# Reading a nanobody interface, mutation by mutation

The target is a DUF6894 domain-containing protein from Alphaproteobacteria: MPYYSFDLVVGEEFKNQGGIILEDIEVASDRADQLACELSQVKPELQQRGCAVRVTDRDQNEVYRTPLDPVPAWQR

The starting binder is a 115-residue nanobody: QVQLVESGGGLVQAGGSLRLSCAASGFTSPIYIAYWYRQAPGKEREWVAAIRWFNGRTEYADSVKGRFTISRDNAKNTVYLQMNSLKPEDTAVYYCYVVSNGDYWGQGTQVTVSA

This is the structural model for those sequences.
Amino acid sequence: MPYYSFDLVVGEEFKNQGGIILEDIEVASDRADQLACELSQVKPELQQRGCAVRVTDRDQNEVYRTPLDPVPAWQR
Amino acid sequence: QVQLVESGGGLVQAGGSLRLSCAASGFTSPIYIAYWYRQAPGKEREWVAAIRWFNGRTEYADSVKGRFTISRDNAKNTVYLQMNSLKPEDTAVYYCYVVSNGDYWGQGTQVTVSA
């Protein structure tokens, strides 16, 4: 099963949120949406700053990105 | 230069249909998500529909389910909103919103539904 890493994107900085083995990119994308929603709630100061959660694969290729603001559609 | 060009808005009678388009150009990274939002006068902007680009998974606001369909064309980097059975309460400015290695808002297209 593939490894995915998750970063909080703040401007040009990437703040690692950890990594995990997940079934596929669809599951990783869902996890990223969930994390973005949680960060937006826990750290409201990140709203309206263009912050996002990005997903990278084992080779460090970016495969998905979702913003903290607006809240991801699938977490509504 | 990244551009989002919305089209297809206008005036239509209740029960009618419109198709909105949002053509994306100038992107150097993959598109990950596209959304449609709308804002009626005196109201907050509200989410209408979303599509996840790589697999075409969609989701809709309850107020439009069964009436609106979001779709995308990978070859044209274009997202669509097919709006059927339009109601006066659908009157709003409709915005496309695209997520890539940044997030981008269109300028909006007016939809007016007369009784």

The site spans an acidic helix carrying Glu26, Asp30 and Asp33, a stretch from Glu62 through a strand to Pro70, and a short helix bearing Trp74. The nanobody meets it with its three binding loops, CDR1 to CDR3, and some framework residues. Numbering is sequential along each chain.

All structures here are predictions, and outcomes come from scoring their interfaces rather than from measurement. Each variant mutates the best design so far and is compared with it. Mutations are discarded unless described as kept.

## Asparagine 101 to serine

Problem: What does a smaller polar residue do here in CDR3?

Solution: The score is essentially unchanged. Both residues hydrogen-bond to the target's Arg65 through their backbone, which probably makes the swap easy.

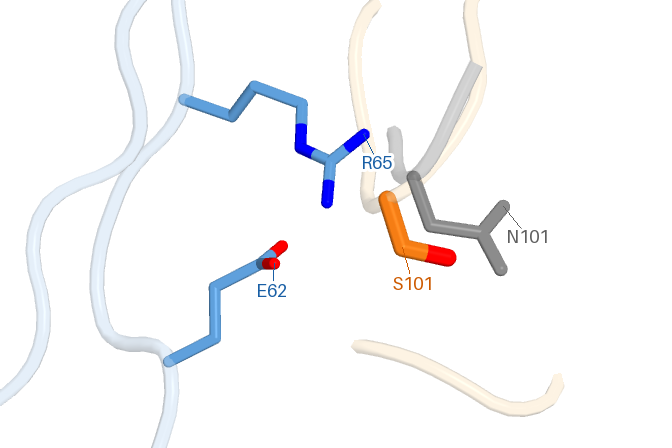
Asparagine 101 to serine beside Glu62 and Arg65, with the old side chain gray, the new one orange and target residues blue. Each close-up shows one of several predicted models, with close polar atoms joined by dashes; the discussion ignores those that don't recur across predictions.

## Isoleucine 51 to arginine, phenylalanine 54 to aspartate

Problem: How do two new charges in CDR2 fare?

Solution: This variant is inferior by the score. Position 51 only grazes the target's Trp74 either way. Phe54 lies against the target's Ile25, Glu26 and Ser29, whereas aspartate makes no lasting contact. An acid may suit this acidic helix poorly, though neither mutation is tested alone.

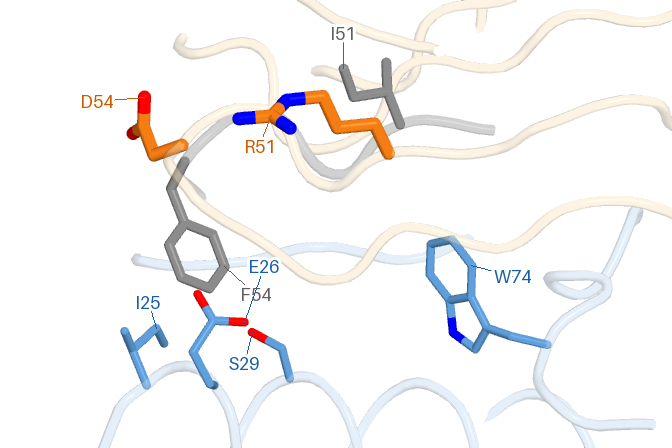
Isoleucine 51 to arginine and phenylalanine 54 to aspartate, with target Ile25, Glu26, Ser29 and Trp74.

## Isoleucine 51 to proline, threonine 58 to leucine

Problem: What follows from changing both flanks of CDR2?

Solution: The score marks this pair as far inferior, and no reliable binding arrangement emerges. Both original residues merely brush the target's Trp74, so contacts explain little. Proline might distort the binder's backbone.

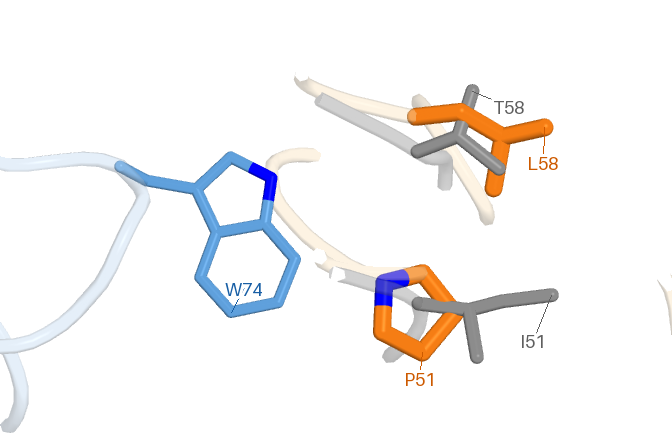
Isoleucine 51 to proline and threonine 58 to leucine, laid onto the earlier pose near target Trp74.

## Valine 99 to aspartate

Problem: How does an acid behave at this CDR3 position?

Solution: It proves inferior by the score. Valine rests on the target's Pro67, while aspartate hardly reaches Arg65. The binder shifts, gaining some contacts but lifting its Ile33 off the target's Tyr64 and Trp74. A short, charged side chain seems a poor partner for proline's nonpolar ring.

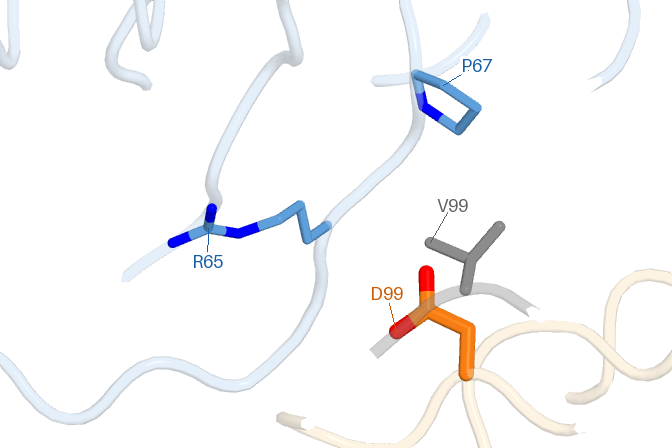
Valine 99 to aspartate, with target Arg65 and Pro67.

## Isoleucine 51 to tryptophan, asparagine 101 to tyrosine

Problem: What happens with added aromatics in CDR2 and CDR3?

Solution: By the score, the result is far inferior. The complex cannot be modelled with confidence, so the fate of the binder's backbone bond to target Arg65 is unknown. Either ring could be too bulky.

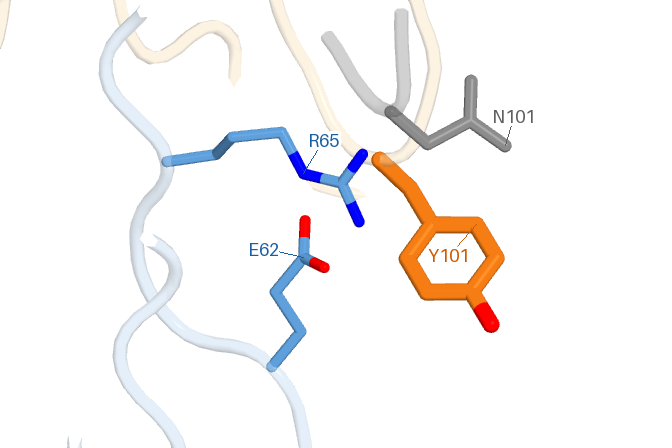
Asparagine 101 to tyrosine, with target Glu62 and Arg65.

## Tyrosine 32 to methionine, tyrosine 97 to valine

Problem: What comes of replacing a tyrosine in both CDR1 and CDR3?

Solution: The variant is inferior by the score. Tyr32 lies along the target's Glu62 to Arg65 and hydrogen-bonds to Glu62. Methionine retains most of the packing but loses Glu62, while Val97 loses the target's Pro70. Either loss could contribute.

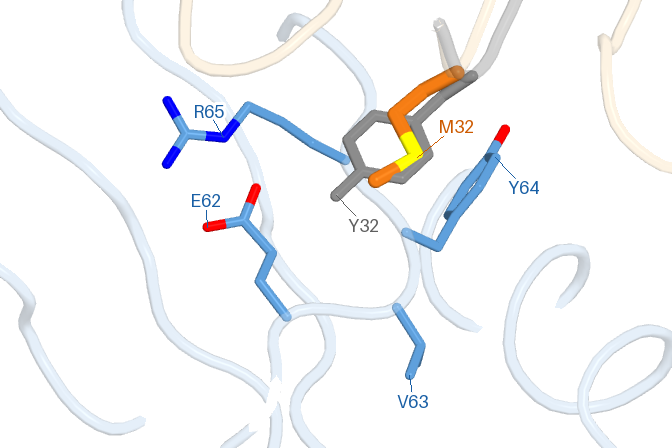
Tyrosine 32 to methionine, with target Glu62, Val63, Tyr64 and Arg65.

## Tyrosine 32 to valine

Problem: How does a small hydrophobic residue fare here in CDR1?

Solution: Valine is far inferior by the score, and the binder's placement becomes uncertain. It lacks tyrosine's broad ring and hydroxyl, which suggests that covering the target strand and reaching Glu62 help anchor the binder.

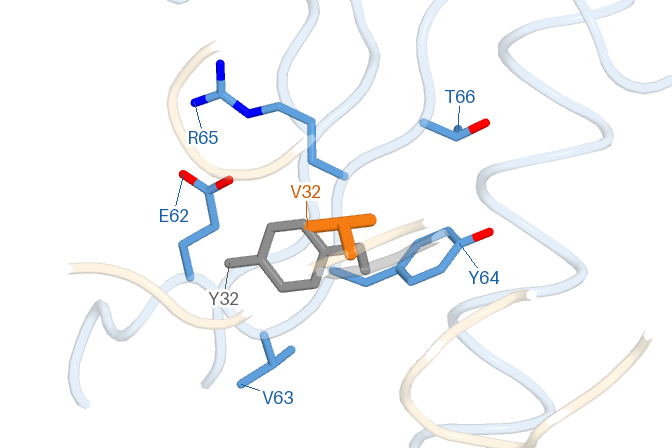
Tyrosine 32 to valine, with target Glu62 through Thr66.

## Asparagine 101 to leucine

Problem: What if this CDR3 residue turns nonpolar?

Solution: The score rates it far inferior. Yet the backbone bond to the target's Arg65 survives and leucine adds packing on Glu62, so the contacts do not explain the drop. These charged surroundings may favor small polar residues.

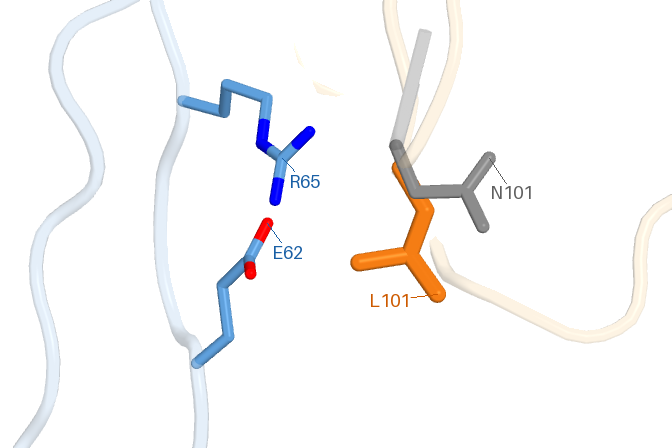
Asparagine 101 to leucine, with target Glu62 and Arg65.

## Glutamate 59 to phenylalanine, aspartate 103 to glutamine

Problem: What is the effect of removing acids from CDR2 and CDR3?

Solution: This variant is superior by the score, and both mutations are kept. Phe59, like the glutamate, sits against the target's Trp74, but offers an aromatic face. Asp103 scarcely meets the target's Asp69, whereas Gln103 contacts its Gly50 and Pro67 and hydrogen-bonds to the Cys51 backbone. Either mutation may help, as may shedding negative charge near an acidic site.

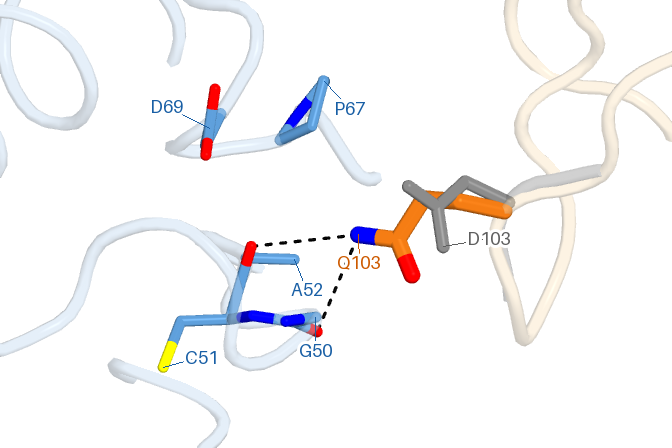
Aspartate 103 to glutamine, with target Gly50, Cys51, Pro67 and Asp69.

## Alanine 50 to serine, serine 100 to asparagine

Problem: How do two modest changes in CDR2 and CDR3 compare?

Solution: The score stays about level. Ser50 meets the target's Trp74 as alanine does, and position 100 remains marginal to Glu62 and Arg65. The binder's Gln103 loses its bond to target Cys51 at no evident cost.

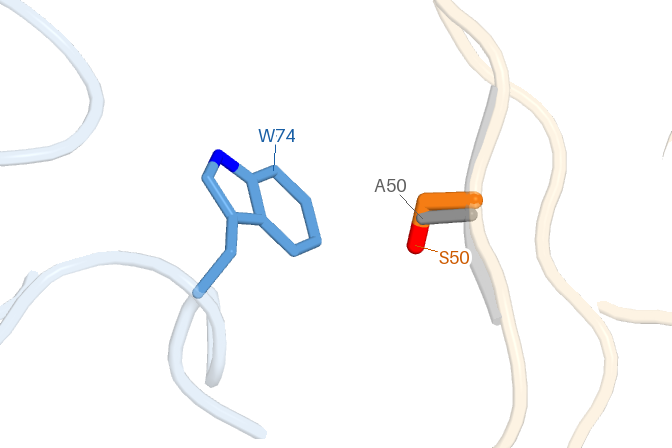
Alanine 50 to serine, with target Trp74.

## Tyrosine 97 to serine

Problem: What happens without this ring at the base of CDR3?

Solution: The two designs are comparable by the score. Serine gives up tyrosine's packing on the target's Pro67 and Pro70, so that contact appears dispensable in this design.

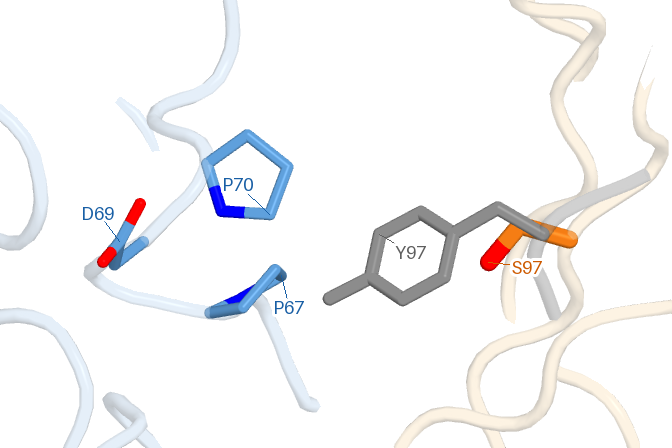
Tyrosine 97 to serine, with target Pro67, Asp69 and Pro70.

## Alanine 50 to tyrosine, tyrosine 97 to isoleucine

Problem: What if CDR2 gains a ring while CDR3 loses one?

Solution: The outcome is inferior by the score. Tyr50 trades contact with the target's Trp74 for a hydrogen bond to Asp33, and Ile97 leaves both prolines. The binder moves, and its Ile33 and Tyr35 also lose Trp74. Since serine is tolerated at both positions, crowding at 50 is a plausible but unproven cause.

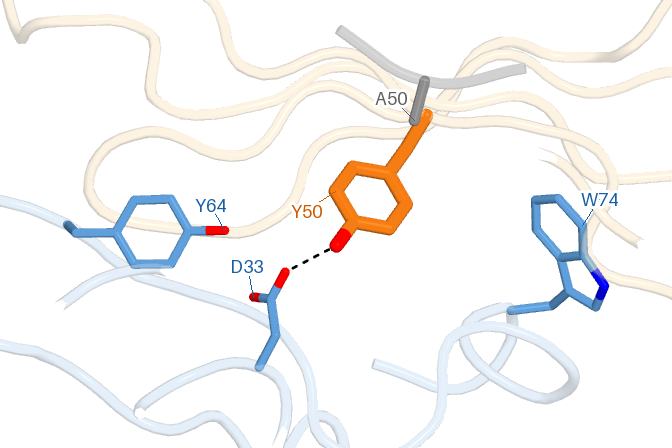
Alanine 50 to tyrosine, with target Asp33, Tyr64 and Trp74.

## Valine 99 to glutamine

Problem: How does a longer, neutral side chain fare in CDR3?

Solution: Glutamine is superior by the score and is kept in the best design so far. It preserves valine's current contacts with the target's Arg65 and Pro67 and adds Thr66. Nearby, the binder's Tyr97 gains a hydrogen bond to the target's Asp69 backbone. Unlike aspartate, glutamine probably succeeds by offering reach without charge.

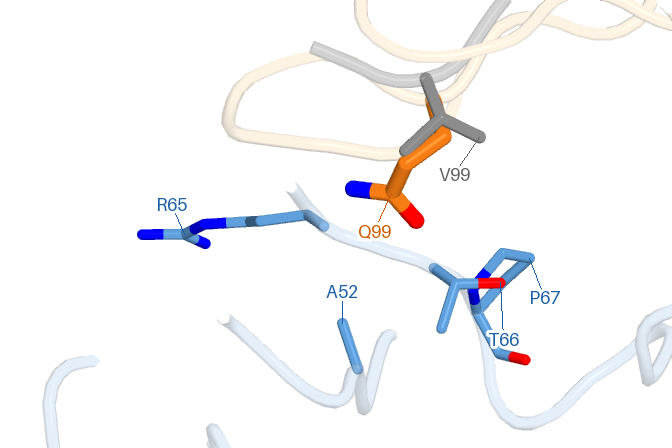
Valine 99 to glutamine, with target Arg65, Thr66 and Pro67.

## Asparagine 101 to serine, with glutamine at 99

Problem: How does this mutation behave in the altered CDR3?

Solution: Again the score barely moves. The backbone bond to the target's Arg65 persists, although the binder's Gln103 slips off target Pro67.

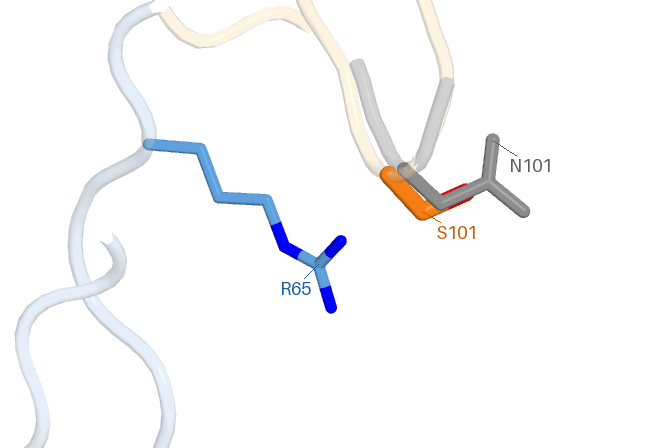
Asparagine 101 to serine, with target Arg65.

## Tyrosine 32 to asparagine, arginine 52 to lysine

Problem: What do shorter side chains in CDR1 and CDR2 bring?

Solution: Together they are inferior by the score. Lys52 retains arginine's salt bridges to the target's Asp30 and Asp33. Asn32 hydrogen-bonds to the target's Arg65 backbone but abandons Glu62 and Val63. Given the earlier results at 32, the missing tyrosine is the likelier cause.

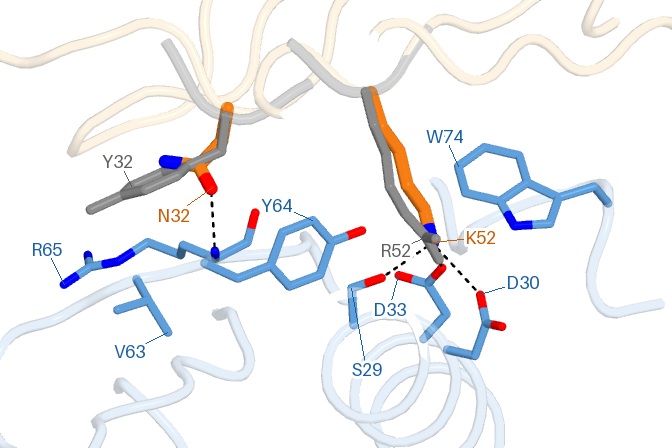
Tyrosine 32 to asparagine and arginine 52 to lysine, with target Asp30, Asp33, Tyr64 and Arg65.

## Isoleucine 33 to arginine

Problem: How does a positive charge fare here in CDR1?

Solution: Arginine is far inferior by the score and yields no dependable model of the complex. Isoleucine nestles against the target's Trp74, where a long, charged side chain is probably hard to accommodate.

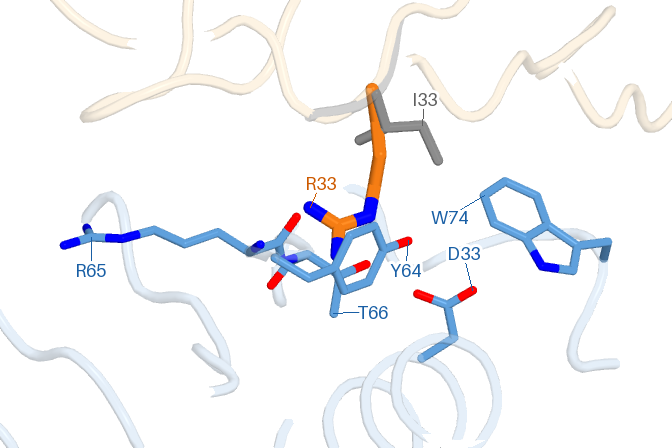
Isoleucine 33 to arginine, laid onto the earlier pose among target Asp33, Tyr64, Thr66 and Trp74.

## Isoleucine 33 to leucine, asparagine 101 to threonine

Problem: What do like-for-like changes in CDR1 and CDR3 do?

Solution: The score finds little difference. Leu33 holds on to the target's Trp74 and adds Thr66, while Thr101 maintains the backbone bond to Arg65. Each position retains its chemical character, which may explain the tolerance.

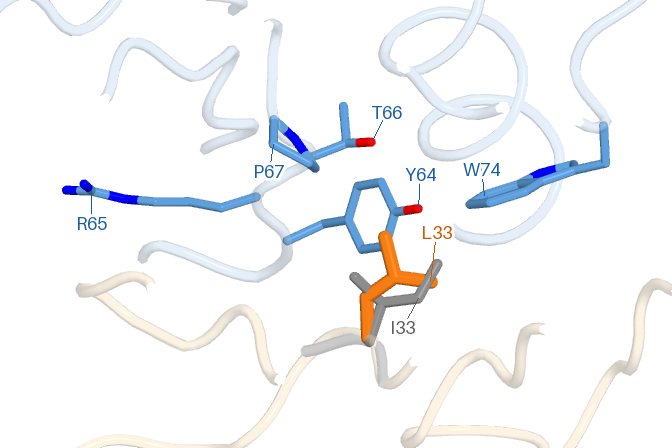
Isoleucine 33 to leucine, with target Tyr64, Thr66 and Trp74.

## Tyrosine 35 to methionine, arginine 52 to lysine

Problem: How does lysine in CDR2 combine with methionine in CDR1?

Solution: The pair is superior by the score, and both are kept. Met35 releases the target's Pro67 but stays on Trp74. Lys52 preserves both aspartate salt bridges, hydrogen-bonds to the target's Ser29 instead of Tyr64, and reaches Trp74. The binder's Ile33 also gains target Tyr64 and Thr66. Slimmer side chains may allow a closer fit, but neither mutation can be credited alone.

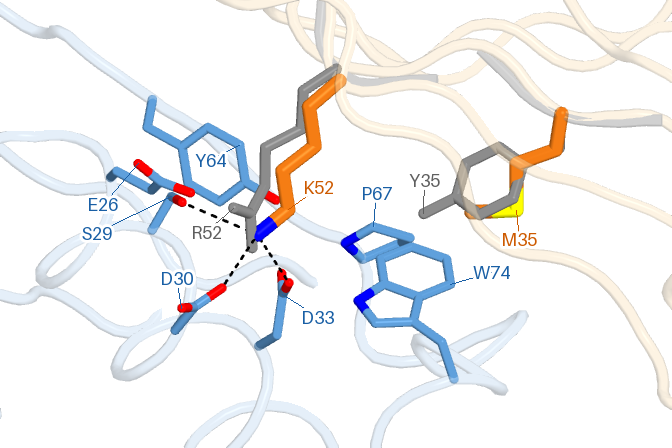
Tyrosine 35 to methionine and arginine 52 to lysine, with target Ser29, Asp30, Asp33, Pro67 and Trp74.

## What this target wants

The best design overall carries Met35, Lys52, Phe59, Gln99 and Gln103. It is far superior to the start by the score, with a confidently predicted interface.

Its sequence is: QVQLVESGGGLVQAGGSLRLSCAASGFTSPIYIAMWYRQAPGKEREWVAAIKWFNGRTFYADSVKGRFTISRDNAKNTVYLQMNSLKPEDTAVYYCYVQSNGQYWGQGTQVTVSA

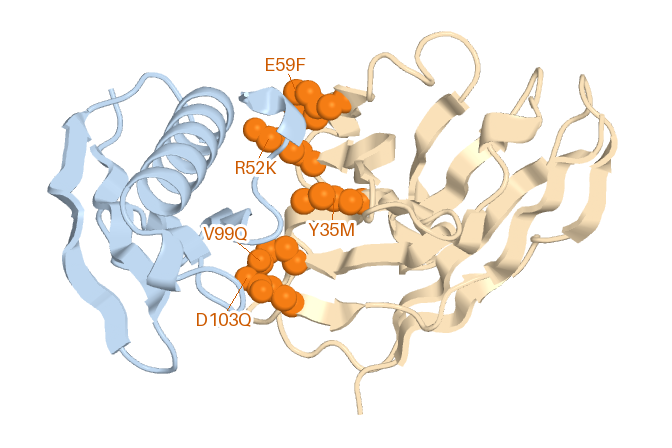
The final complex, with the target pale blue, the binder pale orange and the mutated side chains as orange spheres.

The predictions favor a largely nonpolar cradle for the target's Trp74, built from the binder's Ile33, Met35, Trp47, Phe59 and a small residue at 50. Against the acidic helix, they favor positive charges at binder positions 52 and 57, with Phe54 packed alongside.

Along the target strand, the models prefer the binder's Tyr32 to every replacement tried, glutamine at 99, and a small polar residue at 101. Gln103 extends the interface to the target's Gly50 and Cys51 backbone, while the binder's Tyr97 appears more negotiable.

The predictions argue against arginine at binder position 33, aspartate at 99, leucine at 101 and loss of the ring at 32. With less certainty, because these mutations come only in pairs, they also discourage aspartate at 54, tyrosine at 50 or 101, and replacing Ile51.